Client: What is the target?

Consultant: A DUF4406 domain-containing protein from an unclassified Caudoviricetes virus, possibly just one domain. Its site is a mostly helical surface of hydrophobic and charged residues.

Client: The target sequence is MIIYLAGKITGNPEYRKQFAAAKAELEAEGHIVLNPAELPEGMSPAAYMRICFAMIDTADELRVIRGWERSSGATLEVPYCIYIGKPVRNVYGQRVGVGVE

The starting minibinder is MSESYKRIIKLFREIMKLMAEENPEAYEVLSSQFEEHLKEGDEKDYAEMLEALLDRVKRYRARRRASR

Predicted starting complex, target first:
């Protein structure tokens, strides 16, 4: 599958480890990973989000990294992913539910 | 009230309207998360992010309608 990773980057000093670990595990399972943590710095917030939404459009599903709920970017990406009818799961492959979870 | 805050409210209302038409689940998720993030971060940056989301939702809707 093609999997997009969503999580908190800004203000999260552990983000490189978290995204890299998730990517490595998913690649070991044979998936292709679209990792926003690898995008260049310096783009406007709108430009960054446009690229990320295009990655979500390309992906088969979105996987959230622990702490994503505190990310202003990921919290827009998750409802977009649901809106276009694609699964949202955690890095363990468990479904992330709507509104109750 | 700041210019960025007014823009955020406008963009959010428009996105919610479009989502509610096609996907109540996405509407509920966005609504529940939005209040928390209004209190945090740079309002100007968040408005830009919402603008990108609105543009993306509009493009998705247009593609679906053209394919029919």
């Amino acid at each position: 599958m093609i999997i997009y990773l969503a999580g908190k980057i800004t203000g999260n000093p552990e983000y490189r480890k978290q995204f890299a670990a998730a990517k490595a595990e998913l690649e070991a399972e044979g998936h292709i990973v679209l990792n926003p943590a690898e995008l260049p710095e310096g783009m406007s917030p709108a430009a960054y989000m446009r690229i990320c939404f295009a990655m979500i459009d390309t992906a088969d599903e979105l996987r959230v990294i622990r702490g994503w709920e505190r990310s202003s970017g990921a919290t827009l990406e998750v409802p977009y992913c649901i809106y276009i009818g694609k699964p949202v799961r955690n890095v363990y492959g468990q479904r992330v539910g709507v509104g109750v979870e | 009230m700041s210019e960025s805050y007014k823009r955020i409210i406008k963009l959010f209302r428009e996105i919610m309207k479009l989502m509610a038409e096609e996907n109540p689940e996405a509407y509920e998720v966005l609504s529940s998360q939005f209040e928390e993030h209004l209190k945090e971060g740079d309002e100007k940056d968040y408005a830009e992010m919402l603008e990108a989301l609105l543009d993306r939702v509009k493009r998705y809707r247009a593609r679906r309608r053209a394919s029919r």

Consultant: All structures and outcomes here come from computation, not measurement. Each mutant is built on and compared with the reference, the best design so far.

Client: What about arginine in place of the binder's Glu48 and glutamine in place of Leu53?

Consultant: The pair is expected to reduce affinity. Arg48 loses the target's Pro45 and Ala46. Gln53 trades packing against the target's Phe53, Leu76 and Tyr80 for a backbone hydrogen bond to Leu76, probably a poor exchange in a hydrophobic patch.

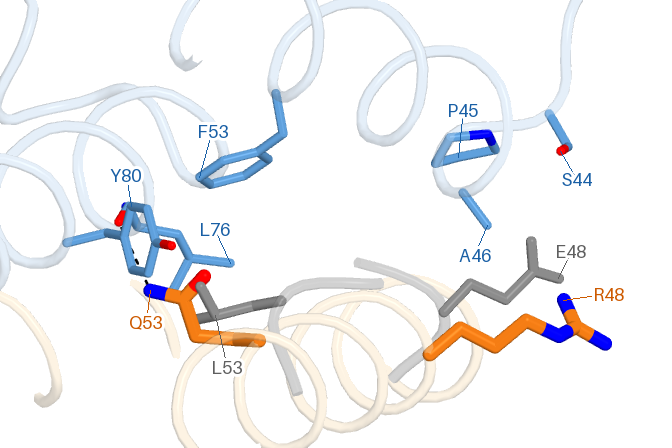
Gln53 and Arg48 near the target's Pro45, Phe53 and Leu76, with old side chains gray, new ones orange and target residues blue. Only one of the repeated predictions is pictured each time, with dashes for its possible hydrogen bonds; the text follows the consensus of the predictions, so the two can differ.

Client: Valine in place of both Leu50 and Arg56?

Consultant: Both together are predicted to be tolerated. Val50 still touches the target's Leu76. Val56 gives up the salt bridge to the target's Asp57 but keeps Phe53 and Tyr80, suggesting the bridge is dispensable.

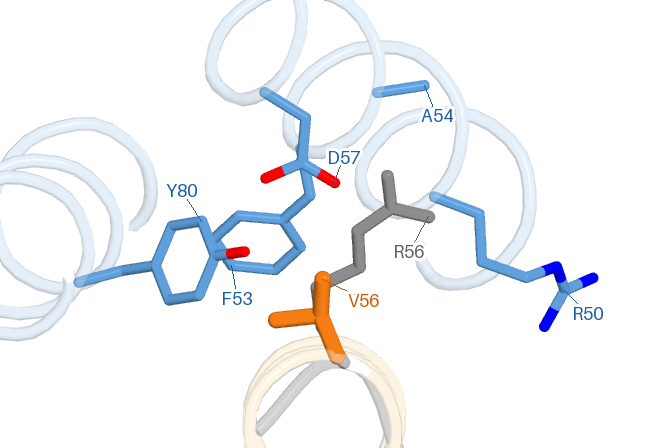
Valine at 56, with the target's Phe53, Asp57 and Tyr80.

Client: Alanine in place of Val29 and arginine in place of Glu36?

Consultant: This is expected to enhance affinity and becomes the reference. Ala29 keeps the target's Pro79 while releasing Ile82 and Val98. Arg36 reaches the target's Glu69, which Glu36 does not steadily touch. Opposite charges may help, but neither replacement is isolated.

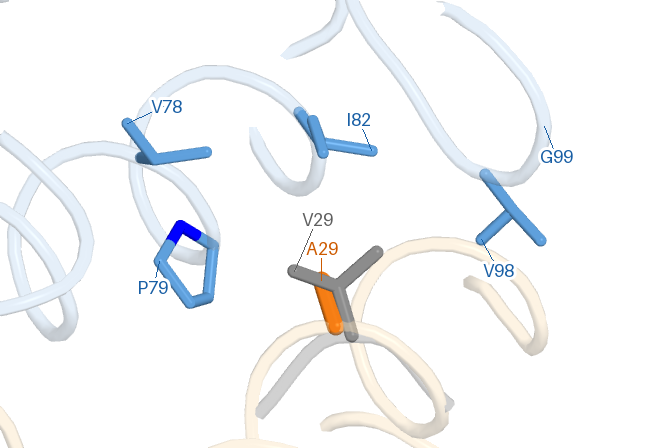
Alanine at 29, with the target's Pro79, Ile82 and Val98.

Client: Tyrosine in place of Gln33 and arginine in place of Tyr60?

Consultant: Predicted affinity holds steady, and the reference stays. Tyr33 adds the target's Trp68 and Glu69 to an existing Thr75 contact. Arg60 leaves the target's Tyr83 for Tyr80 and a salt bridge with Asp57. A gain and a loss may cancel.

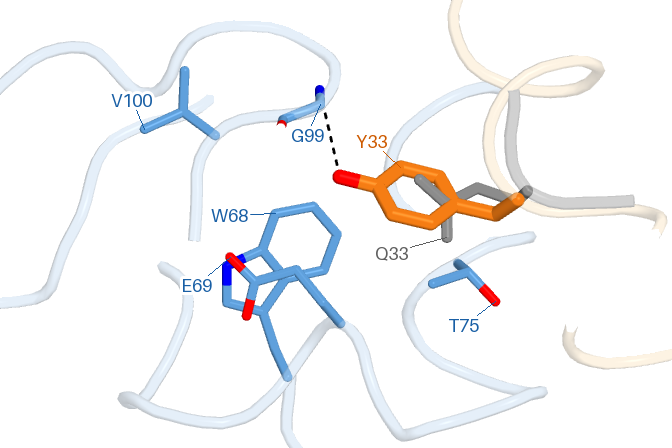
Tyrosine at 33, with the target's Trp68, Glu69 and Thr75.

Client: Those two again, plus phenylalanine in place of Leu30?

Consultant: The trio is predicted to be tolerated. The larger Phe30 reaches the target's Leu76 as well as Pro79, with no evident benefit.

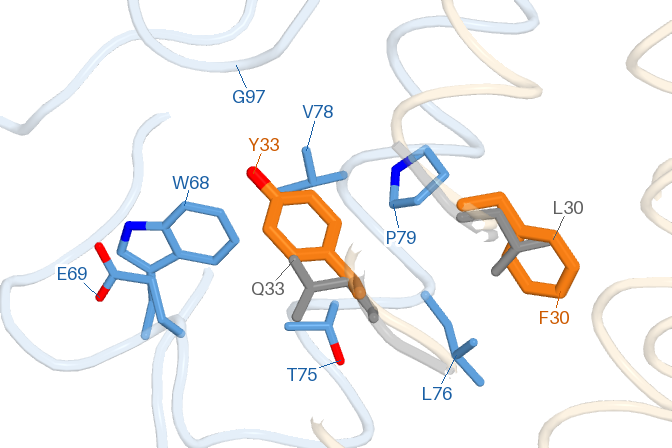
Tyr33 and Phe30, with the target's Trp68, Thr75, Leu76 and Pro79.

Client: Aspartate in place of Glu22 and glutamate in place of Asp55?

Consultant: These are predicted to be advantageous, and both carry forward. Asp22 keeps the hydrogen bond to the target's Tyr83 and adds packing against it. Glu55 forms a salt bridge with the target's Arg50, plausibly because it reaches farther than aspartate.

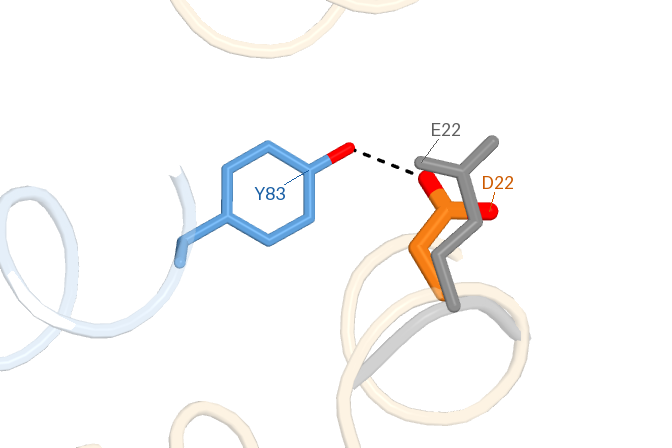
Aspartate at 22, with the target's Tyr83.

Client: Arginine in place of Lys10 and proline in place of Arg56?

Consultant: Little change in affinity is expected, although proline usually strains helices. Position 10 stays off the interface. Pro56, like valine, retains the target's Phe53 and Tyr80 without the Asp57 bridge.

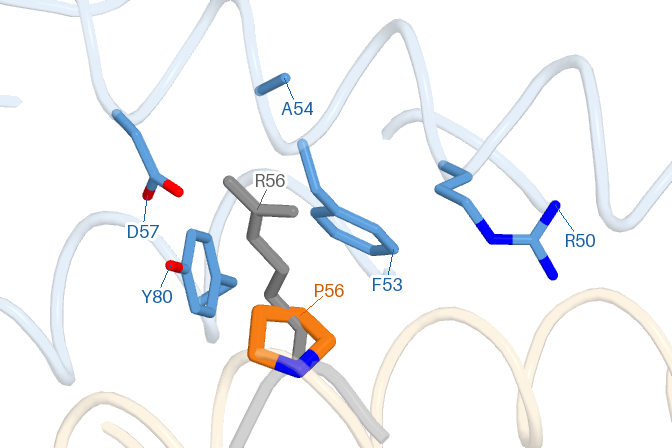
Proline at 56, with the target's Phe53, Asp57 and Tyr80.

Client: Isoleucine in place of Leu30, glutamate in place of Arg36 and lysine in place of Met49?

Consultant: The combination is predicted to be damaging. Ile30 keeps the target's Pro79, and position 36 only grazes Glu69 either way. Lys49 retains the target's Pro45, Met49 and Ser72, even hydrogen-bonding to the serine, but burying its charge may be costly. Restoring an acid near Glu69 could also hurt.

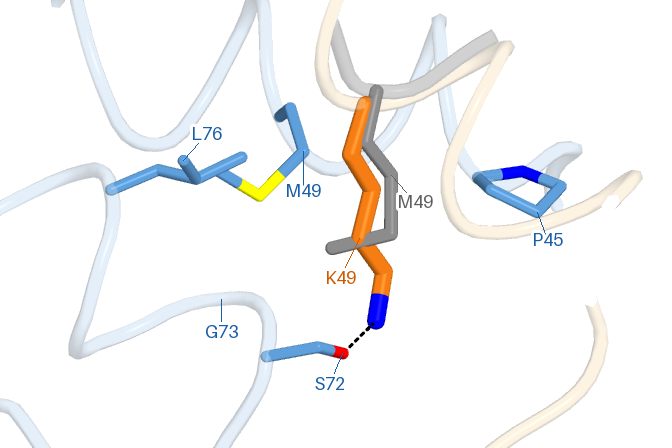
Lysine at 49, with the target's Pro45, Met49 and Ser72.

Client: Tyrosine in place of Gln33, threonine in place of Asp45 and arginine in place of Tyr60?

Consultant: Expected affinity is about the same. Thr45 rests on the target's Pro45 as aspartate does. Again Tyr33 gains the target's Trp68, while Arg60 swaps Tyr83 for Tyr80 and Asp57.

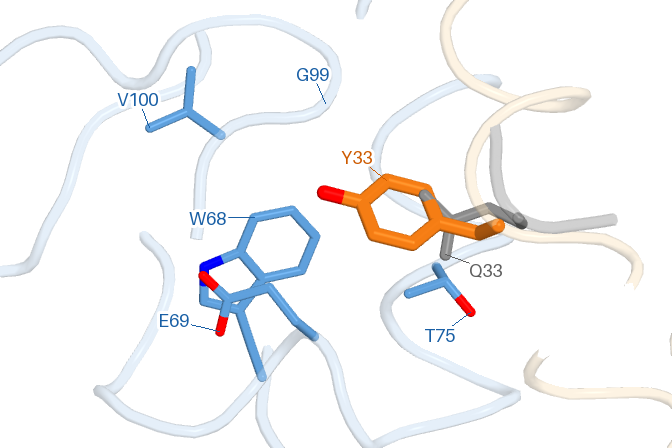
Tyrosine at 33, with the target's Trp68 and Thr75.

Client: Valine in place of Ala26 and tyrosine in place of Glu55?

Consultant: Together they are expected to reduce affinity. Tyr55 forfeits the bridge to the target's Arg50 and finds no stable partner. Val26 keeps the target's Ile82 and Tyr83, though its branched side chain may crowd them.

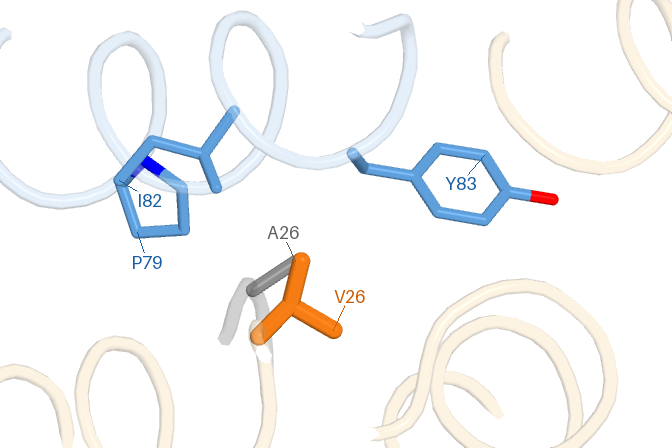
Valine at 26, with the target's Ile82 and Tyr83.

Client: Isoleucine in place of Asn23, aspartate in place of Met49 and tryptophan in place of Glu55?

Consultant: This mutant is predicted to be damaging. Ile23 loses asparagine's hydrogen bonds to the target's backbone at Ile82 and Tyr83. The short, charged Asp49 loses the target's Pro45 and Ser72, and Trp55 loses Arg50. Any of these could be responsible.

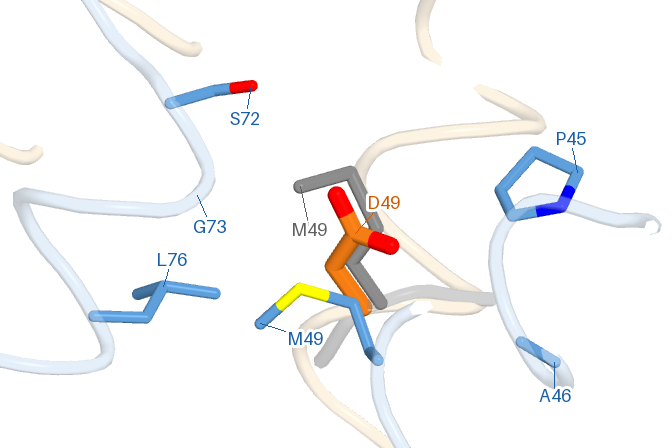
Aspartate at 49, with the target's Pro45, Met49 and Ser72.

Client: Asparagine in place of Leu18, leucine in place of Arg56 and isoleucine in place of Tyr60?

Consultant: They are expected to reduce affinity greatly. Leu56 drops the bridge to the target's Asp57, but so do the tolerated valine and proline. Ile60 shifts from the target's Ile84 to Tyr80, keeping Tyr83. Position 18 only brushes Tyr83 either way, though asparagine might destabilize the binder's helix. The contacts leave so large a loss unexplained.

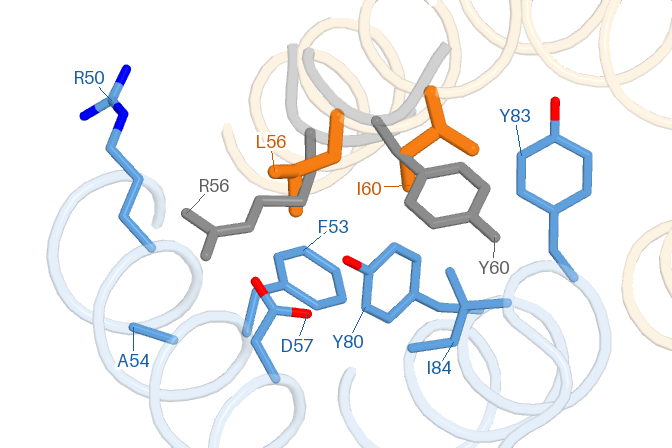
Leu56 and Ile60, with the target's Phe53, Asp57, Tyr80, Tyr83 and Ile84.

Client: Lysine in place of Ser32, tyrosine in place of Gln33 and histidine in place of Arg61?

Consultant: This set is predicted to be advantageous, giving a new reference. Tyr33 spreads over the target's Trp68, Glu69 and Thr75, while Lys32 makes no steady contact and position 61 still only skims Tyr83. Tyr33 is the likeliest contributor, perhaps offset earlier by Arg60, but no mutant isolates it.

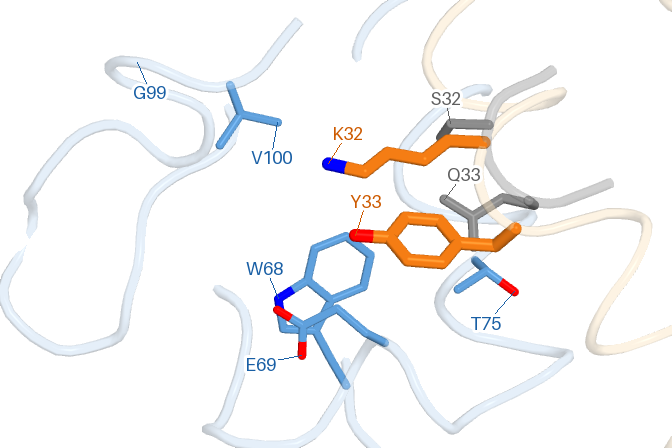
Tyr33 and Lys32, with the target's Trp68, Glu69 and Thr75.

Client: Phenylalanine in place of Met19 and lysine in place of Arg36?

Consultant: The predictions show no clear difference. Phe19 covers the target's Pro79 and Tyr83 as methionine does. Arg36 by now lies against the target's like-charged Arg70, whereas Lys36 has little contact with it or Glu69.

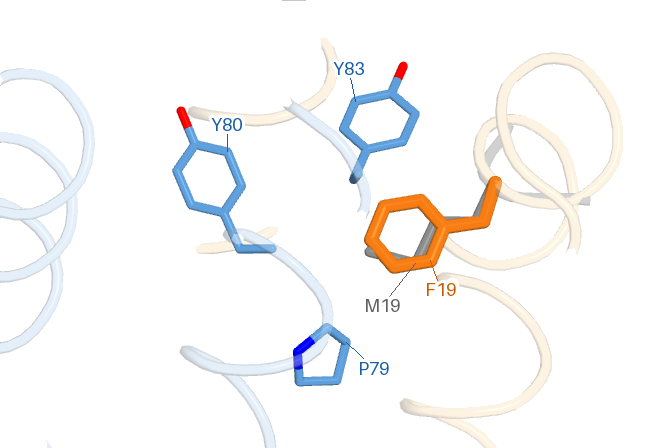
Phenylalanine at 19, with the target's Pro79 and Tyr83.

Client: Alanine in place of Ser4 and arginine in place of Lys6?

Consultant: Both are predicted to be tolerated, which fits positions that have no steady target contact before or after.

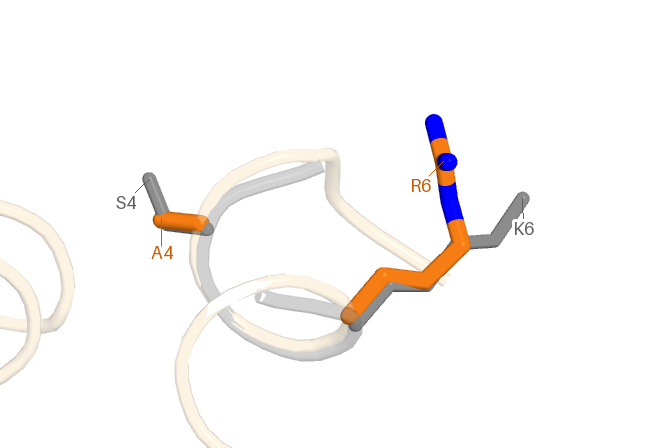
Ala4 and Arg6, with no target residue close enough to draw.

Client: Leucine in place of Lys32 and phenylalanine in place of Leu53?

Consultant: This pairing is expected to reduce affinity. Leu32 gains the target's Val98. The binder's new Phe53 meets the same target residues as leucine, Phe53, Leu76 and Tyr80, but nearby Arg56 loses the target's Ala54. The ring may be too bulky.

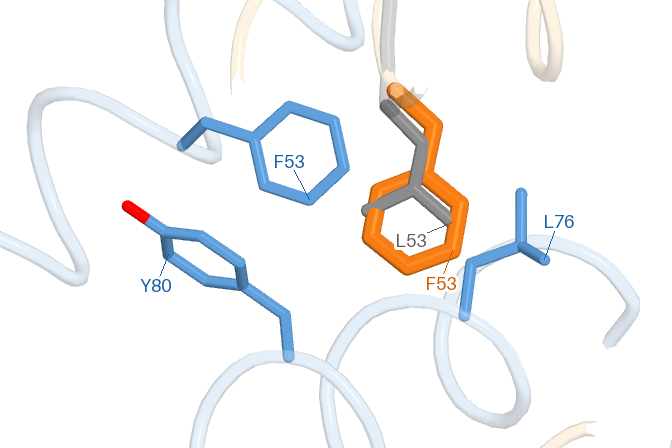
Phenylalanine at 53, with the target's Phe53, Leu76 and Tyr80.

Client: Which design is best overall?

Consultant: The reference carrying Asp22, Ala29, Lys32, Tyr33, Arg36, Glu55 and His61. Its interface is confidently modelled, and its predicted binding is far better than the starting design's. Its sequence is MSESYKRIIKLFREIMKLMAEDNPEAYEALSKYFERHLKEGDEKDYAEMLEALLERVKRYHARRRASR

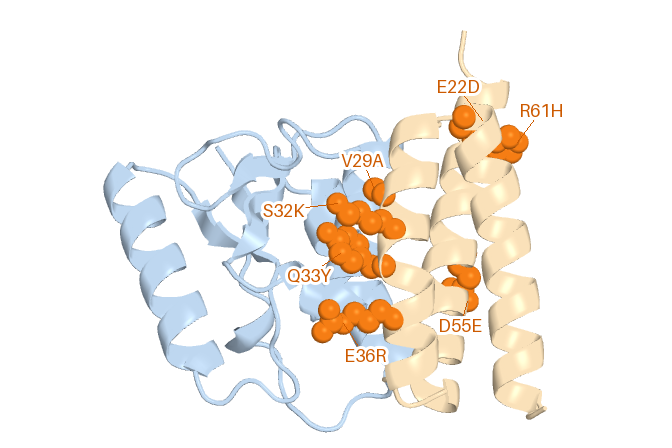
The final complex, target pale blue and binder pale orange, with changed side chains as orange spheres.

Client: What does this target want from a binder?

Consultant: The predictions favor a hydrophobic center, with the binder's Leu53 against the target's Phe53, Leu76 and Tyr80, and methionine at 49 beside Pro45. Around the target's Pro79, Ile82 and Tyr83, they favor alanines at 26 and 29, hydrophobic residues at 19 and 30, hydrogen bonding from Asp22 and Asn23, and tyrosine at 60. At the edges, they favor Tyr33 against the target's Trp68 and Glu55 paired with Arg50. Position 56 accepts valine or proline.

They argue against charge at 49, glutamine or phenylalanine at 53, aromatics at 55, and combining Asn18, Leu56 and Ile60. Because the replacements come in groups, each single-position preference remains an inference.